# Editing an antibody Fv against a Thoeris anti-defense 2-like protein

The starting design is an antibody Fv that sits mostly on the loops of its target, a bacterial Thoeris anti-defense 2-like domain-containing protein. Nothing here is measured: all structures and outcomes are computed.

Target: MTFEEILPEIKQGKKAIRQGWGGSELYIFEVQQPVEAGEAVTPYFLIRTKETPALSMFQPTVCDILADDWRLVD

Starting design: VH: QVQLQQSGPEDVKPGASVKISCKASGYSITSSDSSWNWVKQSPGKGLEWLAHIFHGIPPFYNPSLKSRATLTVDKSSSTVYLELRSLTSEDSSVYYCARESPISDIYVMDYWGQGTTVTVSS VL: DIVMTQTPSSLPVSLGDQASISCRSSQSLLSRRGYIYLEWYLQKPGQSPKLLIYKASNRASGVPDRFSGSGSGTDFTLKISRVEAEDLGIYYCFQDLKNPKTFGAGTKLELK

The predicted pose of the binder on its target:
Amino acid sequence: MTFEEILPEIKQGKKAIRQGWGGSELYIFEVQQPVEAGEAVTPYFLIRTKETPALSMFQPTVCDILADDWRLVD
Amino acid sequence: QVQLQQSGPEDVKPGASVKISCKASGYSITSSDSSWNWVKQSPGKGLEWLAHIFHGIPPFYNPSLKSRATLTVDKSSSTVYLELRSLTSEDSSVYYCARESPISDIYVMDYWGQGTTVTVSS
Amino acid sequence: DIVMTQTPSSLPVSLGDQASISCRSSQSLLSRRGYIYLEWYLQKPGQSPKLLIYKASNRASGVPDRFSGSGSGTDFTLKISRVEAEDLGIYYCFQDLKNPKTFGAGTKLELK
């Protein structure tokens, strides 16, 4: 799948991965309705990895956005 | 210590299928962070990575397998399987399983099985 | 695919010699967080491969300090300061940053 094709699935709460990710990256997902100190925060993506700490902000590169090897994690 | 025991040697005909097992046993077995690889070594040749699974994520396969392989895990017995279908003489090799463990901040293949010899002959 | 180029393919030595093995990757082996996904394995005759070095320079548990790894980005080196008989076998570099994961072709360390 392209990123354009998989993005709606991520926004529905599904986890996504690139076929080319080998050792470190496990999947990305959206934090849909984040709240901090009672205030709404805009949605953002996290990536889970095998590295420590496991979770961090996902900032897609141009290569990620243009990739066609996206797939769902089920 | 973690030990990996693979199934015994296989002598098969072209076009057949084989299913190789790799059982983990030992003090440090956990099911929640299971990560497994299969690696092929042809006679007198180097190593080729075949497949990988991390717990909860669908397996990844080397395209060289041409969709002829299936990796499965039985968590209750700590056993990983590799099924190879439509075998040819090019599949005659030693097949290793390797388990990844976390070390420092990454995962590495620090436990290897003894290997399973598959011979495909007509 | 990331191509792993090992040199030399065969390295004849005398016991007590220093040995040096080179590995070059066709792409950077740095993860998004800057970890190096380069490992070295030794396969002794009749045995399974064993991990020697991870993250380019870290020795695995039980590996003698005569083994050292170095390198960055795309160029990596494994050194053995004093070769012993138990060090003989085939050395492989390996990357698992990108699928398909790939090994180098191997370097056979053997007696002259």
């Amino acid at each position: 799948m392209t990123f354009e094709e998989i993005l709606p699935e991520i926004k529905q709460g599904k986890k996504a991965i690139r076929q080319g990710w080998g050792g470190s990256e496990l999947y990305i997902f959206e934090v849909q309705q984040p709240v901090e100190a009672g205030e709404a925060v805009t949605p953002y993506f996290l990536i889970r990895t095998k590295e420590t700490p496991a979770l961090s902000m996902f900032q897609p590169t141009v290569c990620d956005i243009l990739a066609d090897d996206w797939r769902l994690v089920d | 210590q973690v030990q990996l025991q693979q199934s015994g040697p296989e002598d098969v005909k072209p076009g057949a299928s084989v299913k190789i097992s790799c059982k983990a046993s030992g003090y440090s077995i956990t099911s929640s962070d299971s990560s497994w690889n299969w690696v092929k070594q042809s006679p007198g040749k180097g190593l080729e990575w075949l497949a990988h699974i991390f717990h909860g994520i669908p397996p990844f396969y080397n395209p060289s397998l041409k969709s002829r392989a299936t990796l499965t895990v039985d968590k209750s017995s700590s056993t990983v399987y590799l099924e190879l279908r439509s075998l040819t003489s090019e599949d005659s090799s030693v097949y290793y399983c390797a388990r990844e463990s976390p070390i420092s901040d990454i995962y590495v293949m620090d436990y290897w099985g003894q290997g399973t010899t598959v011979t495909v002959s007509s | 695919d990331i191509v792993m180029t090992q040199t030399p393919s065969s390295l004849p030595v005398s016991l007590g010699d220093q040995a040096s093995i080179s590995c070059r990757s066709s792409q950077s082996l740095l993860s998004r967080r800057g970890y190096i996904y380069l490992e070295w394995y030794l396969q002794k005759p009749g045995q399974s491969p064993k991990l020697l070095i991870y993250k380019a320079s870290n020795r695995a548990s039980g590996v003698p300090d005569r083994f050292s790894g170095s390198g960055s980005g795309t160029d990596f080196t494994l050194k053995i300061s004093r070769v012993e008989a138990e060090d003989l076998g085939i050395y492989y570099c390996f990357q698992d940053l990108k699928n398909p994961k790939t090994f180098g072709a191997g370097t056979k360390l053997e007696l002259k």

Numbering is sequential along each chain shown and follows no antibody scheme. Heavy-chain CDR-H2 lies against target I17, L26, R71 and V73, while heavy-chain H52, F54, E100 and Y107 gather around target K50. Light-chain CDR-L1 meets the acidic target residues E25, E51 and D64, and CDR-L3 hydrogen-bonds to the target backbone between Q19 and G22. Each round edits the incumbent, the best design so far, and is compared with it.

## Round 1: light-chain position 37

With Y to V at light-chain position 37, engagement with the target likely fades sharply. In CDR-L1, the tyrosine rests against target S24 and E51 and hydrogen-bonds to E51. The valine variant has no reliable pose, so its contacts are unknown. Valine is short and cannot donate a side-chain hydrogen bond, which suggests that the position needs reach and a polar tip. The starting design remains the incumbent.

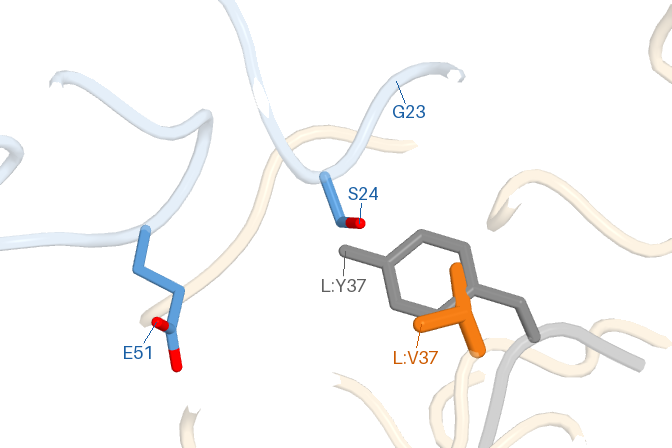
Light-chain Y to V at position 37, with the old side chain in gray, the new one in orange, and target G23, S24 and E51 in blue. Throughout, dashed lines are the polar contacts of just the one model drawn; only those that persist from model to model count as bonds in the text.

## Round 2: heavy-chain position 59

P to D at heavy-chain position 59 yields what is predicted to be a much looser binder. This CDR-H2 proline hydrogen-bonds to target R71 through its backbone. Aspartate might seem a natural partner for an arginine, but the variant cannot be placed with confidence. Proline restricts the backbone, so losing it may unsettle the loop. The edit is dropped.

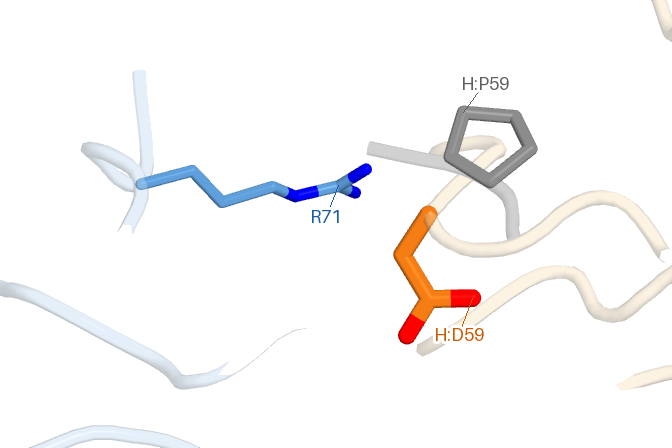
Heavy-chain P to D at position 59, laid onto the earlier design's pose beside target R71.

## Round 3: heavy-chain position 59

P to Q at heavy-chain position 59 greatly weakens predicted binding. The backbone bond to target R71 again gives way to an uncertain pose. Since a neutral replacement fares as poorly as an acidic one, the likelier cause is the missing proline ring and the shape it gives CDR-H2. The proline stays.

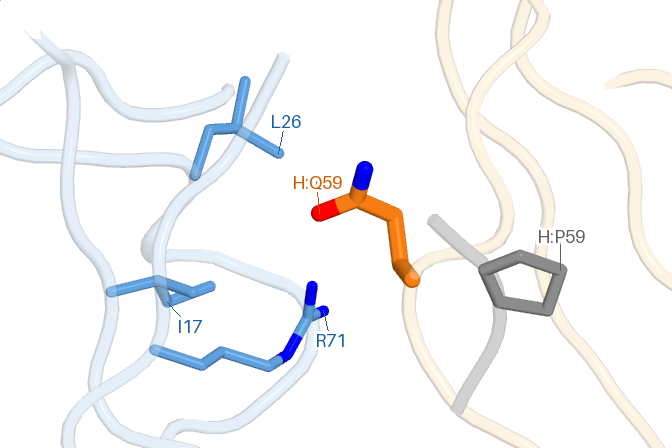
Heavy-chain P to Q at position 59, with target I17, L26 and R71.

## Round 4: light-chain position 33

If R to L is made at light-chain position 33, the binder is expected to bind worse. The CDR-L1 arginine forms a salt bridge with target E51 and hydrogen-bonds to target T49, S56 and the backbone of P53 and A54. Leucine keeps only the packing against E51. A new backbone bond between light-chain L97 and target G23 apparently cannot repay the loss of that polar network, and the edit is discarded.

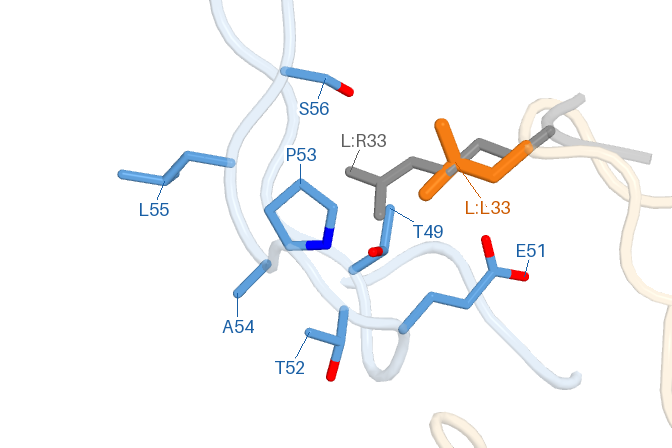
Light-chain R to L at position 33, with target T49, E51, P53, A54 and S56.

## Round 5: light-chain position 35

With Y to M at light-chain position 35, engagement likely remains steady. Methionine lies against target E51 as the CDR-L1 tyrosine does, so the aromatic ring seems dispensable. Other contacts shift in both directions: heavy-chain I57 picks up target Y27, for example, while heavy-chain H52 loses its hydrogen bond to target K50. The incumbent keeps its tyrosine.

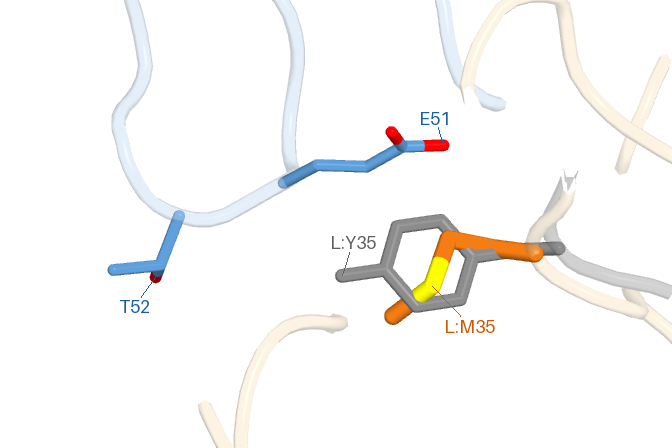
Light-chain Y to M at position 35, with target E51 and T52.

## Round 6: heavy-chain position 100

E to R at heavy-chain position 100 yields a far looser binder in the prediction. The CDR-H3 glutamate forms a salt bridge with target K50, whereas the arginine variant finds no dependable pose. A long, positively charged side chain beside that lysine would probably both repel and crowd it. The edit is not kept.

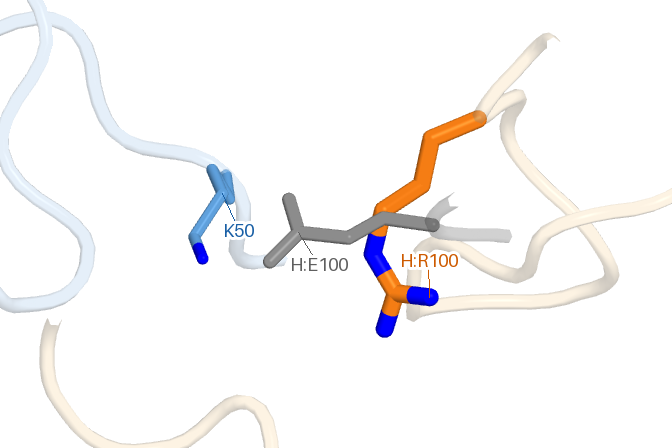
Heavy-chain E to R at position 100, with target K50.

## Round 7: light-chain position 33

R to Y at light-chain position 33 weakens computed binding. The variant's placement is too uncertain to read contacts from. Tyrosine can donate a hydrogen bond, but its rigid, uncharged ring seems a poor substitute for an arginine that pairs with target E51 and reaches several other acceptors at once. The arginine stays.

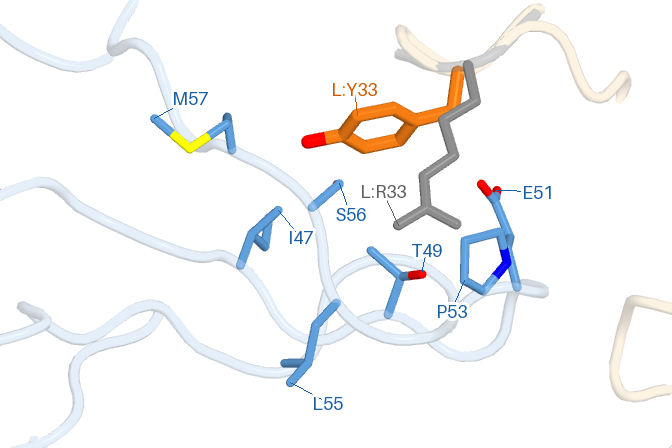
Light-chain R to Y at position 33, with target T49, E51, P53 and S56.

## Round 8: light-chain position 37

If Y to R is made at light-chain position 37, the binder is predicted to bind better. The tyrosine's packing and hydrogen bond give way to a salt bridge with target E51. Light-chain R33 loses its own salt bridge to E51 but gains contact with target P53, and heavy-chain D105 stops packing against target T52. Taken with the valine result, this suggests that the position wants a long hydrogen-bond donor, preferably a positive one. The variant becomes the incumbent.

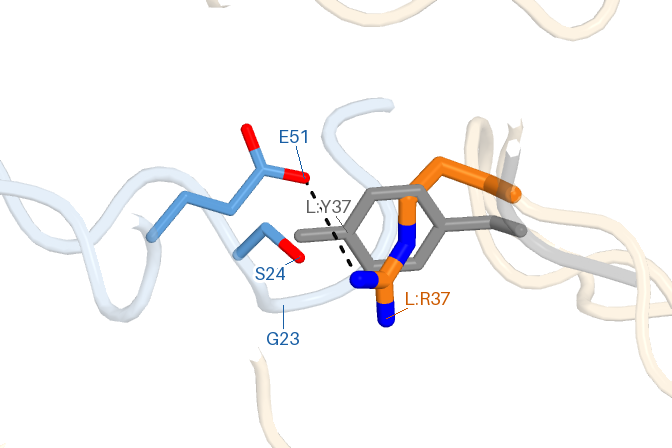
Light-chain Y to R at position 37, with target G23, S24 and E51.

## Round 9: light-chain position 31

With S to G at light-chain position 31, engagement likely fades. The CDR-L1 serine hydrogen-bonds to target E51, while glycine makes no lasting contact, and light-chain R33 slips off target P53. The missing hydroxyl is the simplest explanation, though a more flexible loop may contribute. The serine is retained.

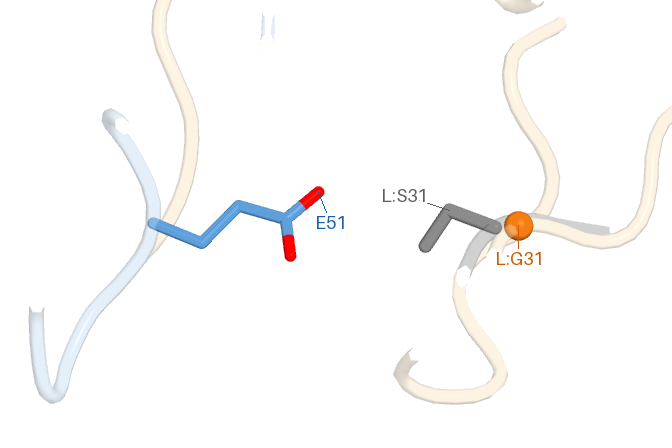
Light-chain S to G at position 31, with target E51.

## Round 10: light-chain position 32

R to Q at light-chain position 32 yields a binder expected to be looser than the incumbent. Here the CDR-L1 arginine lies against target W21 and E25 and forms salt bridges with E25 and D64. Glutamine holds none of these steadily, probably because it is shorter and neutral. Light-chain R33 takes up salt bridges with target E25 and E51, but gives up hydrogen bonds to T49 and the P53 backbone. The edit is dropped.

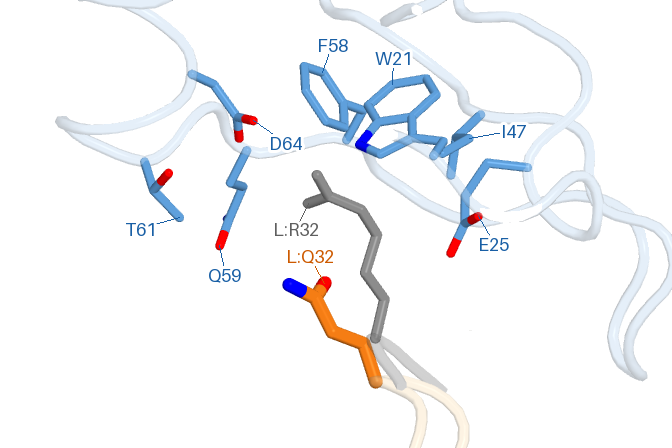
Light-chain R to Q at position 32, with target W21, E25 and D64.

## Round 11: light-chain position 101

K to L at light-chain position 101 strengthens predicted binding. In the incumbent, this CDR-L3 lysine only grazes target G22, and leucine is just as lightly in touch with G22, G23 and K50. Among other shifts, heavy-chain H52 gains packing against target K50, F54 moves from target K50 to R48, and F60 meets target G22, while P58 loses its backbone bond to target R71. The leucine's own contacts do not explain the gain, though removing a positive charge near K50 may help. This variant is the new incumbent.

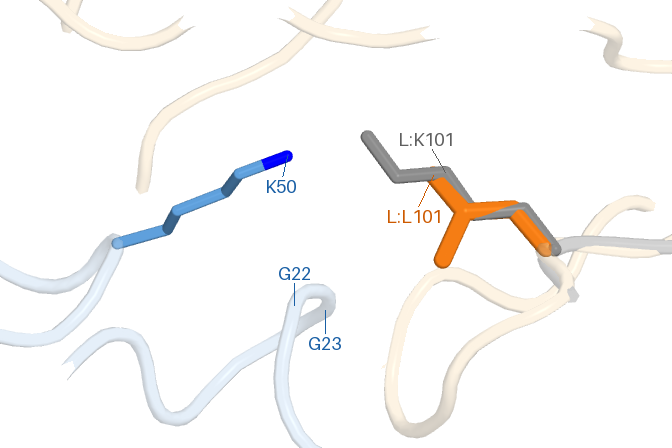
Light-chain K to L at position 101, with the old binder laid onto the new pose beside target G22, G23 and K50.

## Round 12: heavy-chain position 105

If D to G is made at heavy-chain position 105, the binder is expected to bind about equally well. At this point the CDR-H3 aspartate holds target T52 through a backbone-to-backbone hydrogen bond, which glycine preserves. The side chain therefore seems to add little. The incumbent is unchanged.

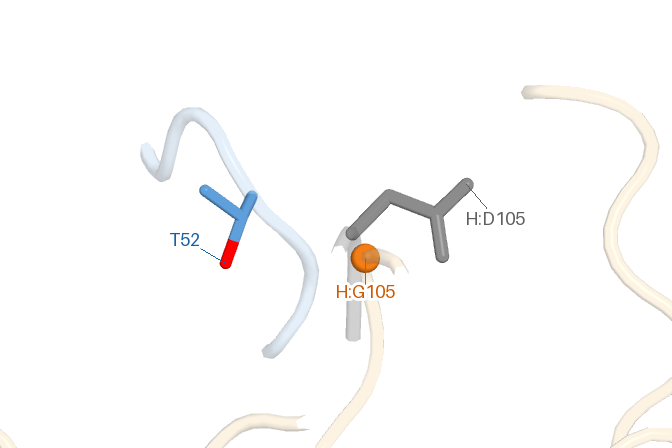
Heavy-chain D to G at position 105, with target T52.

## Round 13: heavy-chain position 58

With P to V at heavy-chain position 58, engagement likely holds steady. The CDR-H2 proline sits against target V73 and D74, and valine keeps the V73 contact. A small nonpolar side chain appears sufficient here, in contrast to the sensitivity of neighboring heavy-chain P59, although only polar replacements are tried there. The edit is not carried forward.

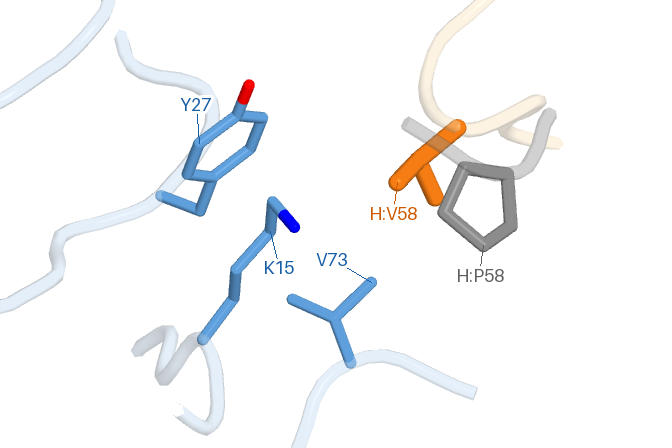
Heavy-chain P to V at position 58, with the old binder laid onto the new pose beside target K15, Y27 and V73.

## Round 14: heavy-chain position 107

Y to I at heavy-chain position 107 yields a binder computed to be roughly equivalent to the incumbent. The CDR-H3 tyrosine covers target K50, E51 and T52 and shares a backbone hydrogen bond with K50. Isoleucine gives up E51 and T52 but keeps both interactions with K50, which are presumably the ones that count. The tyrosine remains.

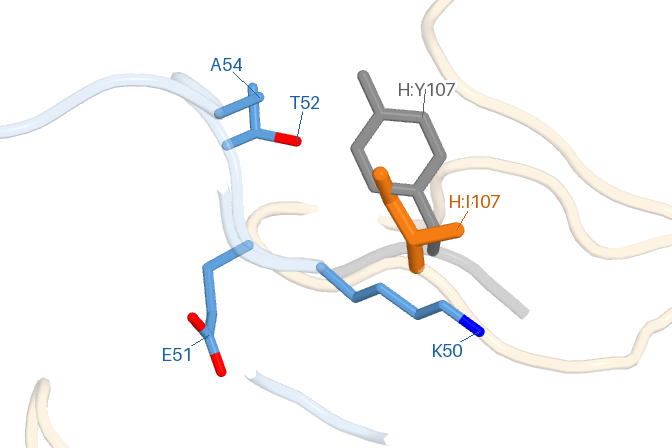
Heavy-chain Y to I at position 107, with target K50, E51 and T52.

## Round 15: heavy-chain position 100

E to H at heavy-chain position 100 leaves predicted binding about the same. Histidine still packs against target K50 but lacks the glutamate's salt bridge. Light-chain D96 now forms one with K50, which may compensate. Histidine is shorter than arginine and mostly neutral, so round 6 may reflect added charge and length more than the lost acid, though it starts from an earlier incumbent. The glutamate is kept.

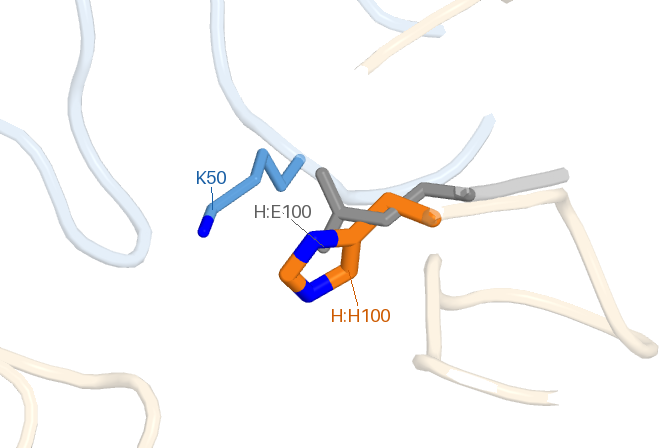
Heavy-chain E to H at position 100, with target K50.

## Round 16: light-chain position 35

If Y to Q is made at light-chain position 35, the binder is expected to bind about as well as before. Glutamine rests against target E51 just as tyrosine and methionine do. The position seems to need only a side chain long enough to touch, whether polar or not. The incumbent stands.

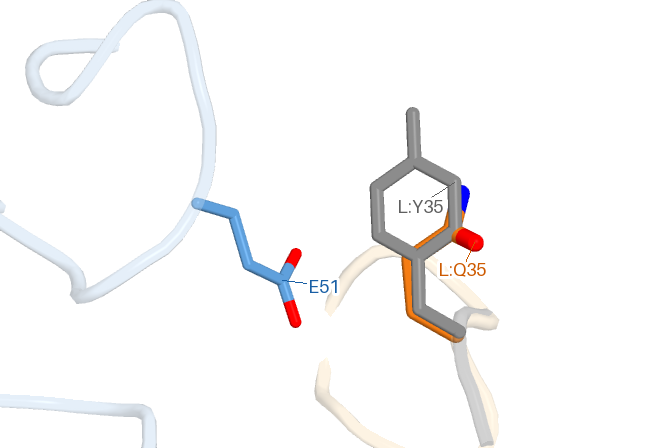
Light-chain Y to Q at position 35, with target E51.

## Round 17: light-chain position 33

With R to E at light-chain position 33, engagement likely fades. The incumbent's arginine pairs with target E51 and hydrogen-bonds to S56 and the backbone of T52, P53 and A54. Glutamate manages a hydrogen bond to target T49 but puts a negative charge next to E51. Together with leucine and tyrosine, it points to a need for a positive side chain that can donate several hydrogen bonds. The edit is discarded.

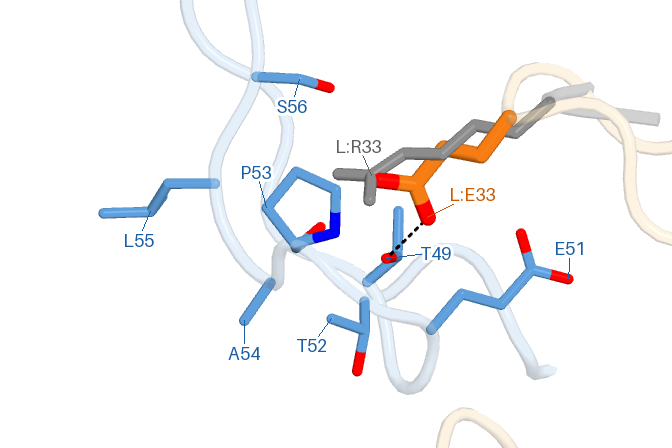
Light-chain R to E at position 33, with target T49, E51, T52, P53, A54 and S56.

## Round 18: light-chain position 99

N to S at light-chain position 99 yields a binder predicted to be tighter. In CDR-L3, serine keeps the asparagine's backbone hydrogen bond to target G20 and its contact with G22, but no longer packs against G20. New hydrogen bonds link heavy-chain H52 to the target G22 backbone and the light-chain L97 backbone to target S24. The smaller side chain may let this glycine-rich target loop settle against the binder. The H52 bond also appears in rounds 13, 15 and 16 without a gain, so it is unlikely to be the whole reason. The variant becomes the incumbent.

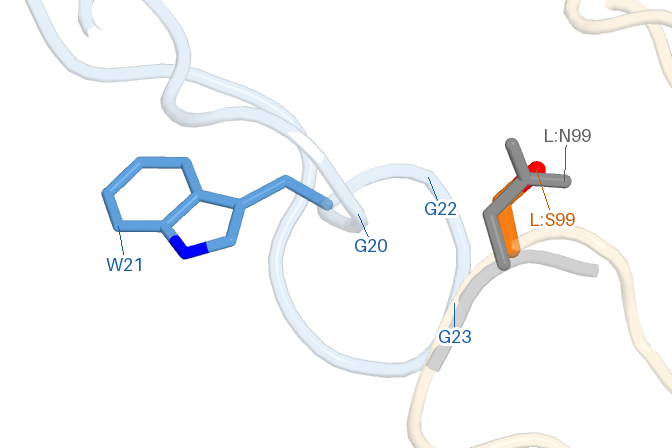
Light-chain N to S at position 99, with target G20, W21, G22 and G23.

## The final design

The best design carries three light-chain edits: Y to R at position 37, K to L at position 101 and N to S at position 99. It is predicted to bind far better than the starting design, with a confidently modelled interface.

Final design: VH: QVQLQQSGPEDVKPGASVKISCKASGYSITSSDSSWNWVKQSPGKGLEWLAHIFHGIPPFYNPSLKSRATLTVDKSSSTVYLELRSLTSEDSSVYYCARESPISDIYVMDYWGQGTTVTVSS VL: DIVMTQTPSSLPVSLGDQASISCRSSQSLLSRRGYIRLEWYLQKPGQSPKLLIYKASNRASGVPDRFSGSGSGTDFTLKISRVEAEDLGIYYCFQDLKSPLTFGAGTKLELK

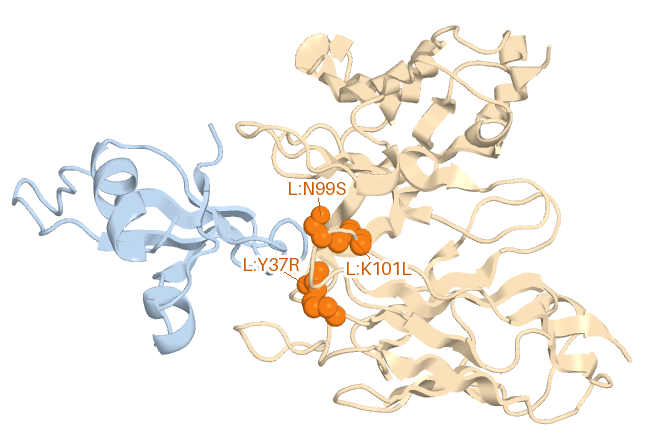
The whole final complex, with the target in pale blue, the binder in pale orange and the side chains that differ from the start as orange spheres.

## What this target wants

The predictions favor positive charge and hydrogen-bond donors in CDR-L1. Light-chain S31, R33 and R37 converge on target E51, and light-chain R32 pairs with target E25 and D64. Removing those donors or charges is disfavored, as is an acid at position 33.

Around target K50, the predictions accept glutamate or histidine at heavy-chain position 100 but reject arginine, and they prefer leucine to lysine at light-chain position 101. Against the target's glycine-rich loop, they favor a small serine at light-chain position 99, alongside CDR-L3 backbone hydrogen bonds.

In the final model, heavy-chain F54, I57 and F60 supply nonpolar packing against target I17, L26, Y27 and V73, though none is tested by an edit. Heavy-chain position 59 is best left as proline. Light-chain position 35 and heavy-chain positions 58, 105 and 107 tolerate the replacements tried, each of which preserves the main packing contact or backbone bond, but none brings a predicted gain.